# Reshaping a minibinder against a carboxymuconolactone decarboxylase family protein

A lysine stood out on one helix of the site, a positive charge among phenylalanine, leucine, methionine and alanine. It belonged to our target, a carboxymuconolactone decarboxylase family protein from Desulfovibrionaceae.

The target sequence was: MLIIDHLTRENATGLVKDFYSRIPETIEIPAPMLVMSGSEGLFEKLAGTMSYFGAHESFEPYIPAAIRYIIASLKGYQACIDFNEKLLMAMGVDTEELKTLATDPLKSNFAPNERALLDFAKLAVTRPEEIDAETLEAIKAEGWKESDLVDAVYHAASVGATEVLTKTFSI

Our 66-residue minibinder started as: RRYETYKEMLERALESDDIEEVAVVILFVIFYGFDGEDADMSEEEREELKELMERLIERREELKSQ

The binder's second helix lay across the site, with its first and third helices reaching the edges. Every mutation was made in the binder and compared with the best design so far, which we'll call the reference. All structures and outcomes were computed, and none was measured.

## 1. Binder positions 2 and 27

With leucine in place of Arg2 and methionine in place of Leu27, predicted affinity went down. Arginine had hydrogen-bonded to the target backbone at Gly54, His56 and Phe59, which leucine's hydrocarbon side chain could not do. Methionine kept all of Leu27's neighbors, so I'd suspect the lost bonds.

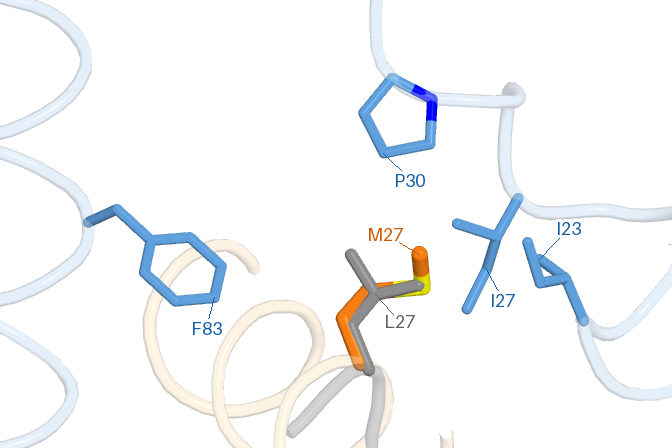
Methionine in place of Leu27 by target Ile23, Ile27, Pro30 and Phe83, with the old side chain gray, the new orange and the target blue. Throughout, dashed lines are the polar contacts of just the one model drawn; the description keeps to bonds found in a majority of the models.

## 2. Binder positions 12 and 21

Modelled binding deteriorated with isoleucine in place of Arg12 and aspartate in place of Glu21. Isoleucine still touched target Ala90 but no longer reached Gly92. Aspartate traded packing on Ala90 for a salt bridge to target Lys86, which apparently did not make up for the losses.

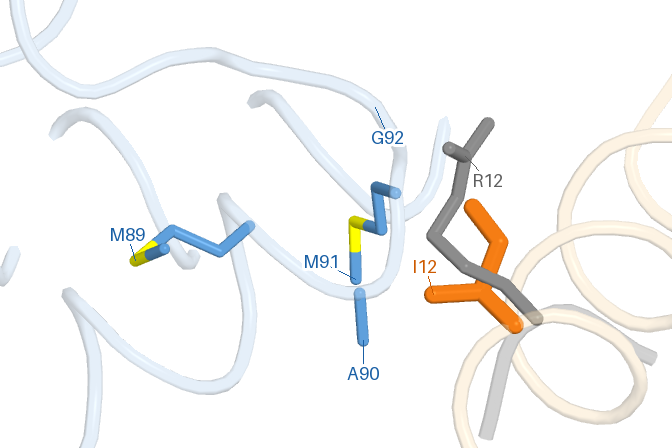
Isoleucine in place of Arg12, near target Ala90 and Gly92.

## 3. Binder positions 30 and 31

For the mutant with valine in place of Ile30 and tryptophan in place of Phe31, expected binding was on par with the reference's. Both positions lost target Ile23, while the larger ring added target Ala47. We still had the starting design as our reference.

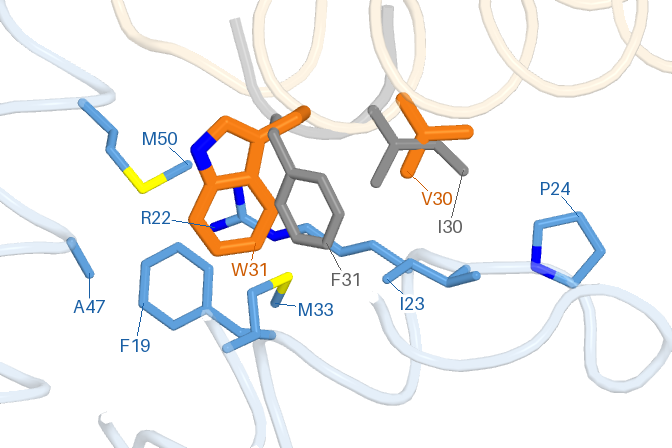
Valine in place of Ile30 and tryptophan in place of Phe31, by target Arg22, Ile23, Ala47 and Met50.

## 4. Binder positions 9 and 18

With phenylalanine in place of Met9 and tyrosine in place of Asp18, predicted affinity fell sharply. The phenylalanine left target Ala90 for Pro61, which binder Arg2 stopped touching. Uncharged tyrosine gave up the salt bridge to target Lys86 and found no lasting partner. Either change could have been costly.

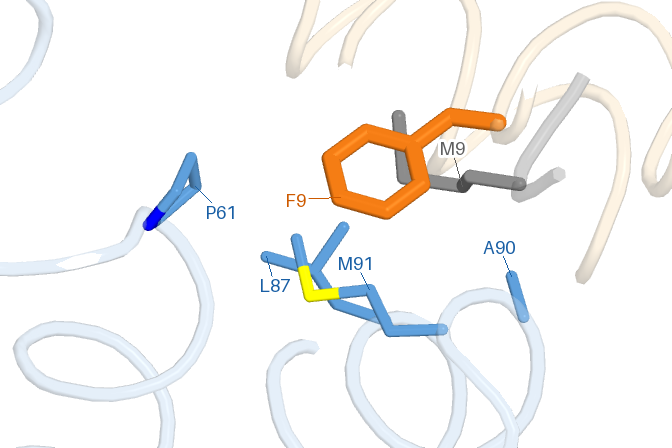
Phenylalanine in place of Met9, near target Pro61, Ala90 and Met91.

## 5. Binder positions 2 and 31

Computed binding improved with lysine in place of Arg2 and isoleucine in place of Phe31, and this became the reference. Lysine kept one backbone hydrogen bond, to target His56. Isoleucine held target Met33 and Met50 but touched less than the ring had, while binder Phe28 gained target Pro61. The contacts alone did not explain the improvement.

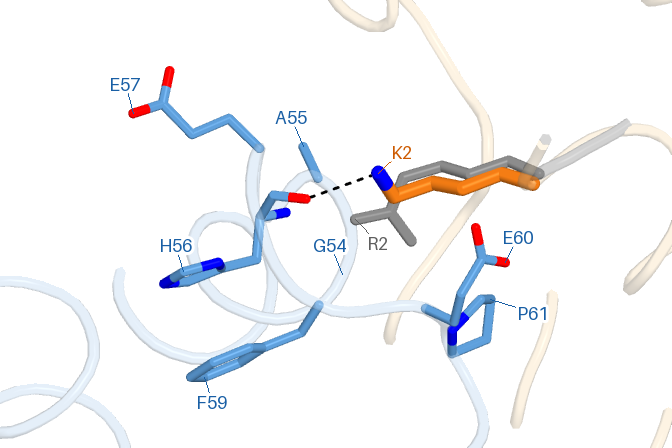
Lysine in place of Arg2, beside target Ala55, His56 and Pro61.

## 6. Binder positions 21 and 28

With leucine in place of Glu21 and threonine in place of Phe28, we'd expect stronger binding than the reference's, so both mutations were carried forward. Leucine packed against target Lys86 as well as Ala90; remember that lysine has a greasy stem beneath its charge. Threonine retained only target Leu87, dropping Pro61 and Met91.

Elsewhere, binder Tyr6 gained a hydrogen bond to the backbone of target Gly54, and binder Asp18 nestled against Lys86. Losing the ring may have let the helices settle, though neither mutation was tested alone.

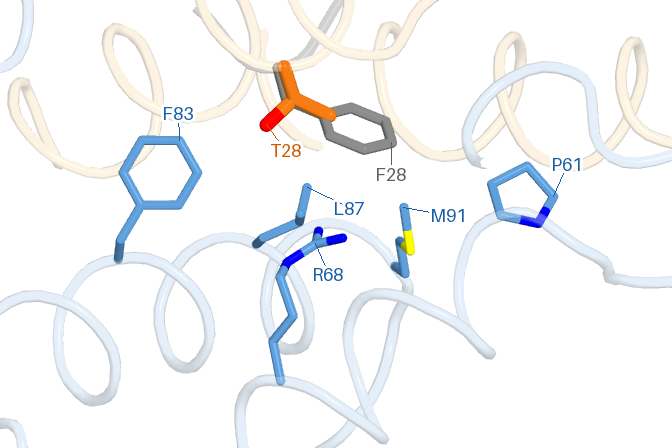
Threonine in place of Phe28, near target Pro61, Leu87 and Met91.

## 7. Binder positions 26 and 30

Under leucine in place of Ile26 and methionine in place of Ile30, predicted affinity dropped. Leucine lost target Pro24, while methionine picked it up and let go of target Ile23. Shape probably mattered along this loop, since all these side chains were hydrophobic.

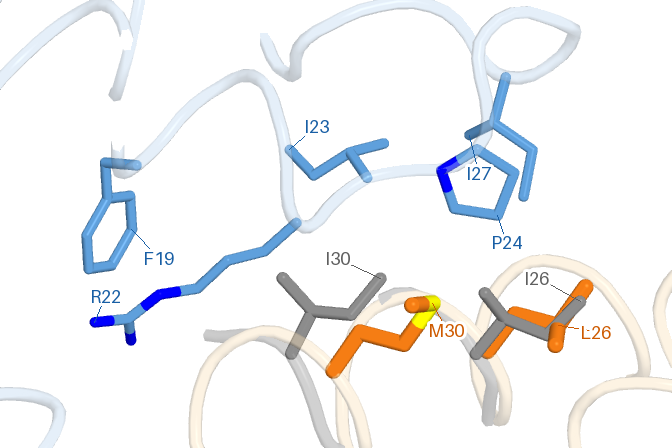
Leucine in place of Ile26 and methionine in place of Ile30, along target Ile23, Pro24 and Ile27.

## 8. Binder positions 24 and 35

Modelled binding remained comparable with alanine in place of Val24 and proline in place of Asp35. Alanine kept target Phe83 but fell short of Lys86 and Leu87, and proline removed a salt bridge to target Arg22. New contacts from binder Tyr32, including a hydrogen bond to target Arg68, may have compensated.

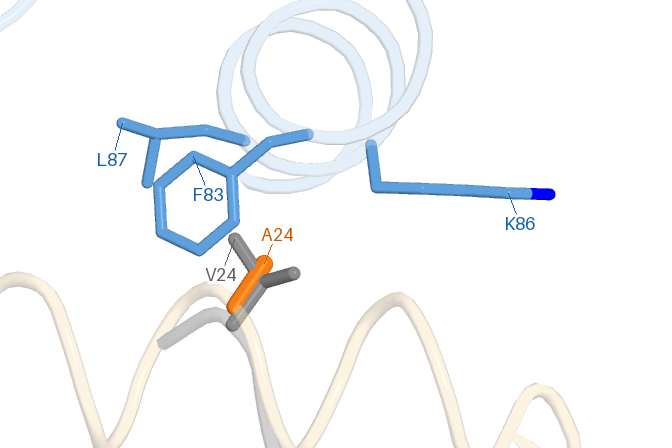
Alanine in place of Val24, facing target Phe83, Lys86 and Leu87.

## 9. Binder positions 1 and 20

For histidine in place of Arg1 and aspartate in place of Glu20, expected binding matched the reference's. Histidine hydrogen-bonded to target Glu60, which arginine had only brushed, but a bond at an exposed chain end may be worth little. Either acid at position 20 just grazed target Lys86.

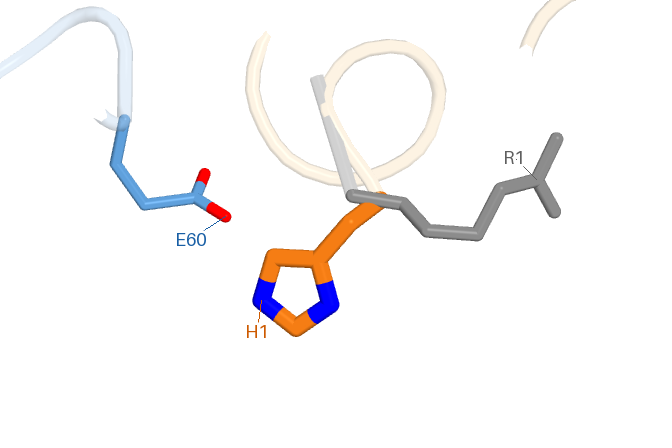
Histidine in place of Arg1, beside target Glu60.

## 10. Binder positions 38 and 57

With glutamate in place of Asp38 and phenylalanine in place of Ile57, predicted affinity held steady. Position 38 lost only a marginal touch on target Ala55. The ring rested on target Pro24 as isoleucine had, suggesting that either hydrophobic shape served.

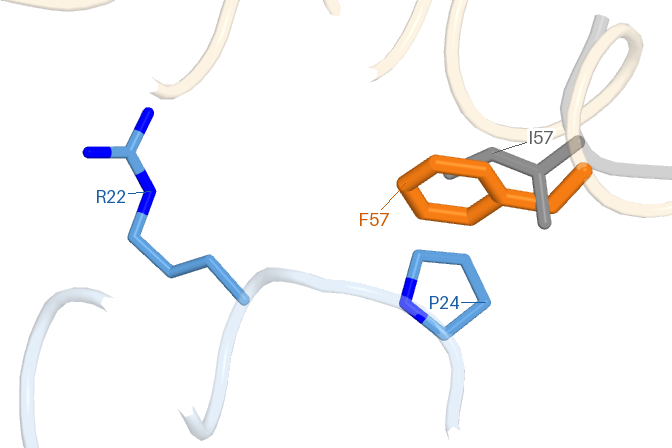
Phenylalanine in place of Ile57, near target Arg22 and Pro24.

## 11. Binder positions 18 and 64

Computed binding deteriorated badly with proline in place of Asp18 and phenylalanine in place of Lys64. Neither new residue held on to the target. Lys64 had scarcely met target Thr26, so the likelier cause was losing Asp18's salt bridge to target Lys86. Binder Glu61 also lost its hydrogen bond to Thr26.

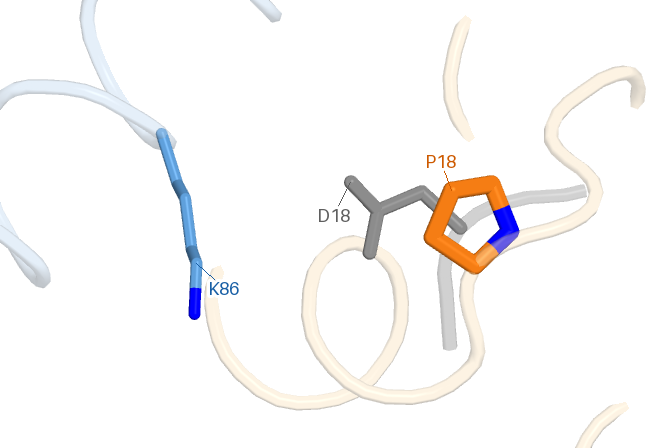
Proline in place of Asp18, near target Lys86.

## 12. Binder positions 12 and 21

With proline in place of Arg12 and tyrosine in place of Leu21, we'd expect far weaker binding than the reference's. Arginine's packing and its hydrogen bond to the backbone of target Ala90 vanished, and proline may have distorted the binder's first helix. Tyrosine kept Ala90 but lost target Lys86.

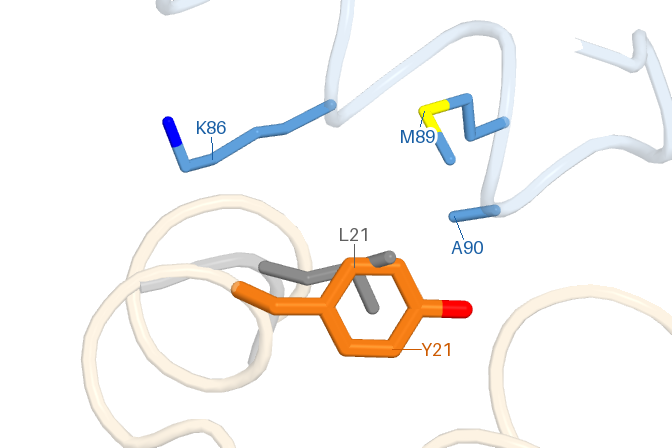
Tyrosine in place of Leu21, near target Lys86 and Ala90.

## 13. Binder positions 23 and 32

Under tyrosine in place of Ala23 and asparagine in place of Tyr32, predicted affinity was about unchanged. The new tyrosine packed against target Ile27 and hydrogen-bonded to the backbone of target Glu28. Asparagine exchanged target Met50 and Arg68 for Gly54, so gains and losses perhaps cancelled.

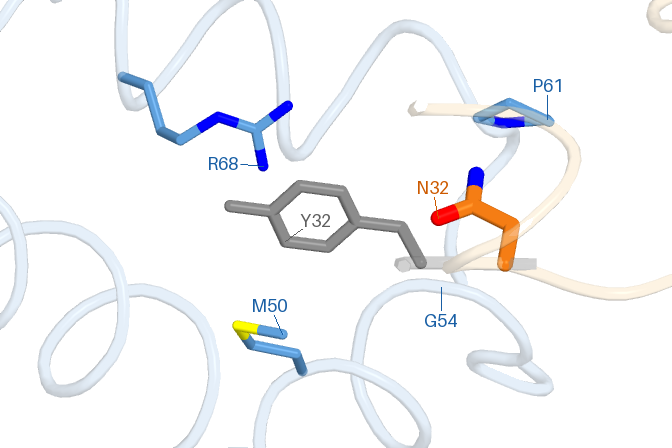
Asparagine in place of Tyr32, near target Met50, Gly54 and Arg68.

## 14. Binder positions 1 and 30

Modelled binding stayed comparable with glycine in place of Arg1 and serine in place of Ile30. Position 1 remained peripheral. Serine still touched target Ile23 and hydrogen-bonded to the backbone of target Arg22, so a small polar residue seemed acceptable here.

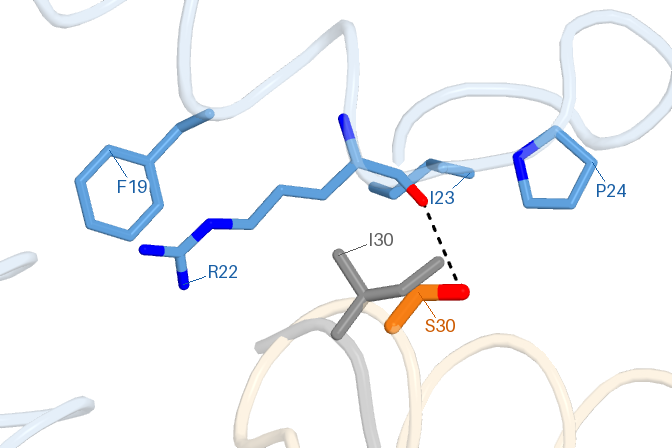
Serine in place of Ile30, beside target Arg22 and Ile23.

## 15. Binder positions 6 and 12

For methionine in place of Tyr6 and histidine in place of Arg12, expected binding was level with the reference's. Methionine kept target Pro61 without the hydrogen bond to Gly54. Histidine lost target Gly92 but preserved the backbone bond to Ala90, something neither isoleucine nor proline had offered.

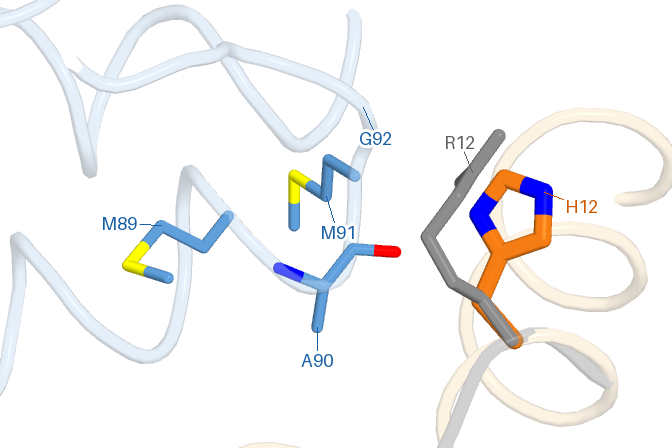
Histidine in place of Arg12, near target Ala90 and Gly92.

## 16. Binder positions 5 and 21

With methionine in place of Thr5 and tyrosine in place of Leu21, predicted affinity declined. Methionine reached target Met91 but sacrificed threonine's hydrogen bond to target Glu60. Tyrosine touched both target Lys86 and Ala90 this time, yet binder Asp18 again lost its packing on that lysine, possibly through crowding.

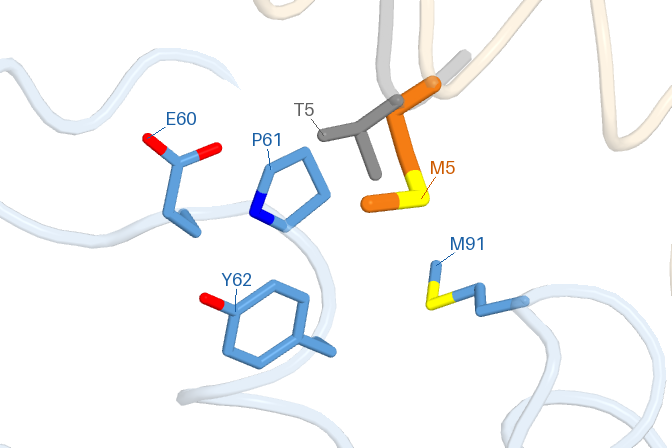
Methionine in place of Thr5, near target Glu60, Pro61 and Met91.

## 17. Binder positions 21 and 25

Computed binding worsened with valine in place of Leu21 and isoleucine in place of Val25. The shorter valine lost target Ala90, while isoleucine gained it along with Leu87. Perhaps more telling, binder Asp18 lost its salt bridge to target Lys86 without being mutated itself.

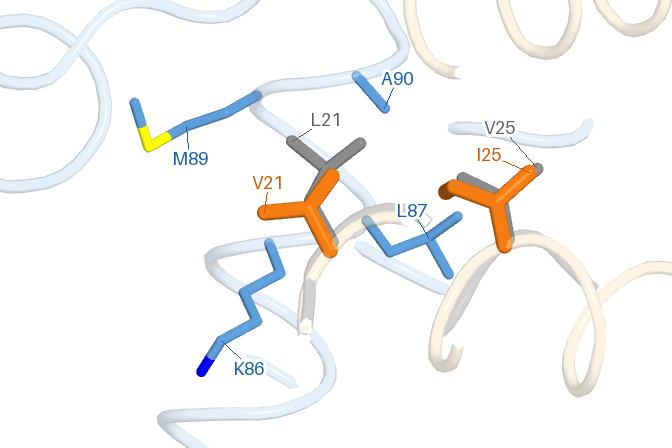
Valine in place of Leu21 and isoleucine in place of Val25, against target Lys86, Leu87 and Ala90.

## 18. Binder positions 21 and 41

With methionine in place of Leu21 and isoleucine in place of Met41, we'd expect binding similar to the reference's. Position 41 stayed clear of the target. The flexible methionine covered target Lys86 and Ala90 and added Met89, apparently a fair substitute for leucine.

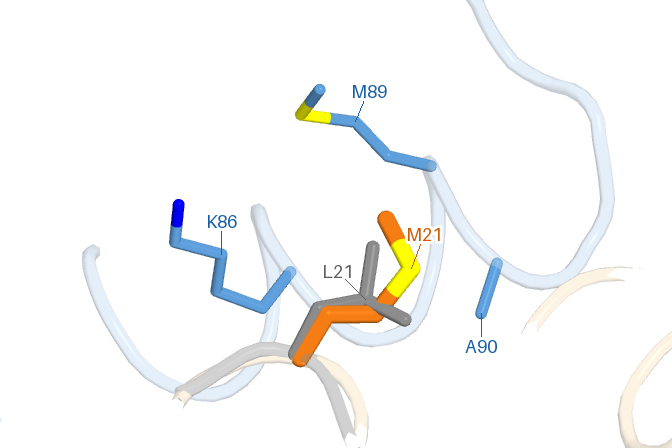
Methionine in place of Leu21, against target Lys86, Met89 and Ala90.

## 19. Binder positions 9 and 35

Under asparagine in place of Met9 and glutamate in place of Asp35, predicted affinity plunged. Short, polar asparagine hardly reached target Ala90 and Met91, and glutamate lost the salt bridge to target Arg22. Since the Pro35 mutant had tolerated losing that bridge, I'd lean toward position 9 as the cause.

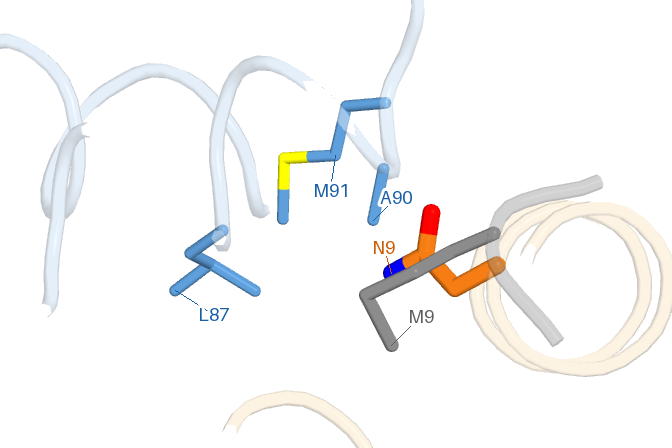
Asparagine in place of Met9, near target Ala90 and Met91.

## What this target wanted

The best design was mutant 6, carrying Lys2, Leu21, Thr28 and Ile31. Its interface was modelled with confidence, and its predicted binding was far stronger than the starting design's.

Its sequence was: RKYETYKEMLERALESDDIELVAVVILTVIIYGFDGEDADMSEEEREELKELMERLIERREELKSQ

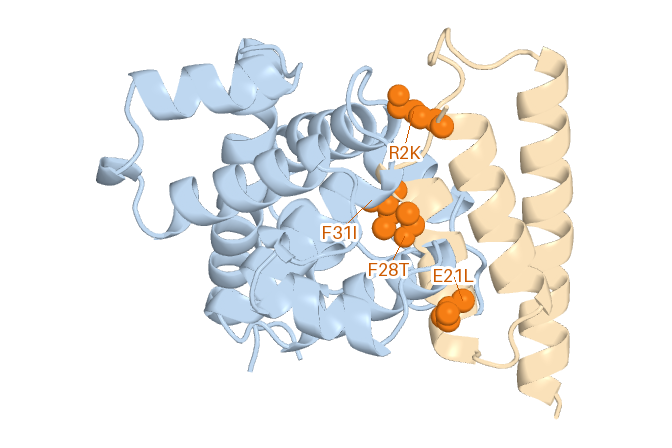
The final complex, with the target pale blue, the binder pale orange and side chains differing from the start as orange spheres.

Because mutations came in pairs, each preference was an inference. Around target Lys86, Ala90 and Met91, the predictions favored aspartate at binder position 18 for the charge, leucine or methionine at 21 for the lysine's stem, and methionine at 9. They also favored side chains able to donate hydrogen bonds: lysine at 2 for the backbone of target His56, threonine at 5 for target Glu60, and arginine or histidine at 12 for the backbone of Ala90.

Along the binder's central helix, they favored hydrophobic Ile26 and Leu27 against the target's Ile23 to Pro30 loop, compact Thr28 on target Leu87, and Ile31 on target Phe19, Met33 and Met50. Binder Arg60 and Glu61, never varied, hydrogen-bonded to target Thr26.

The changes to avoid, on these predictions, were proline at 12, an aromatic or short polar residue at 9, tyrosine or valine at 21, and anything that broke Asp18's pairing with the target's lysine.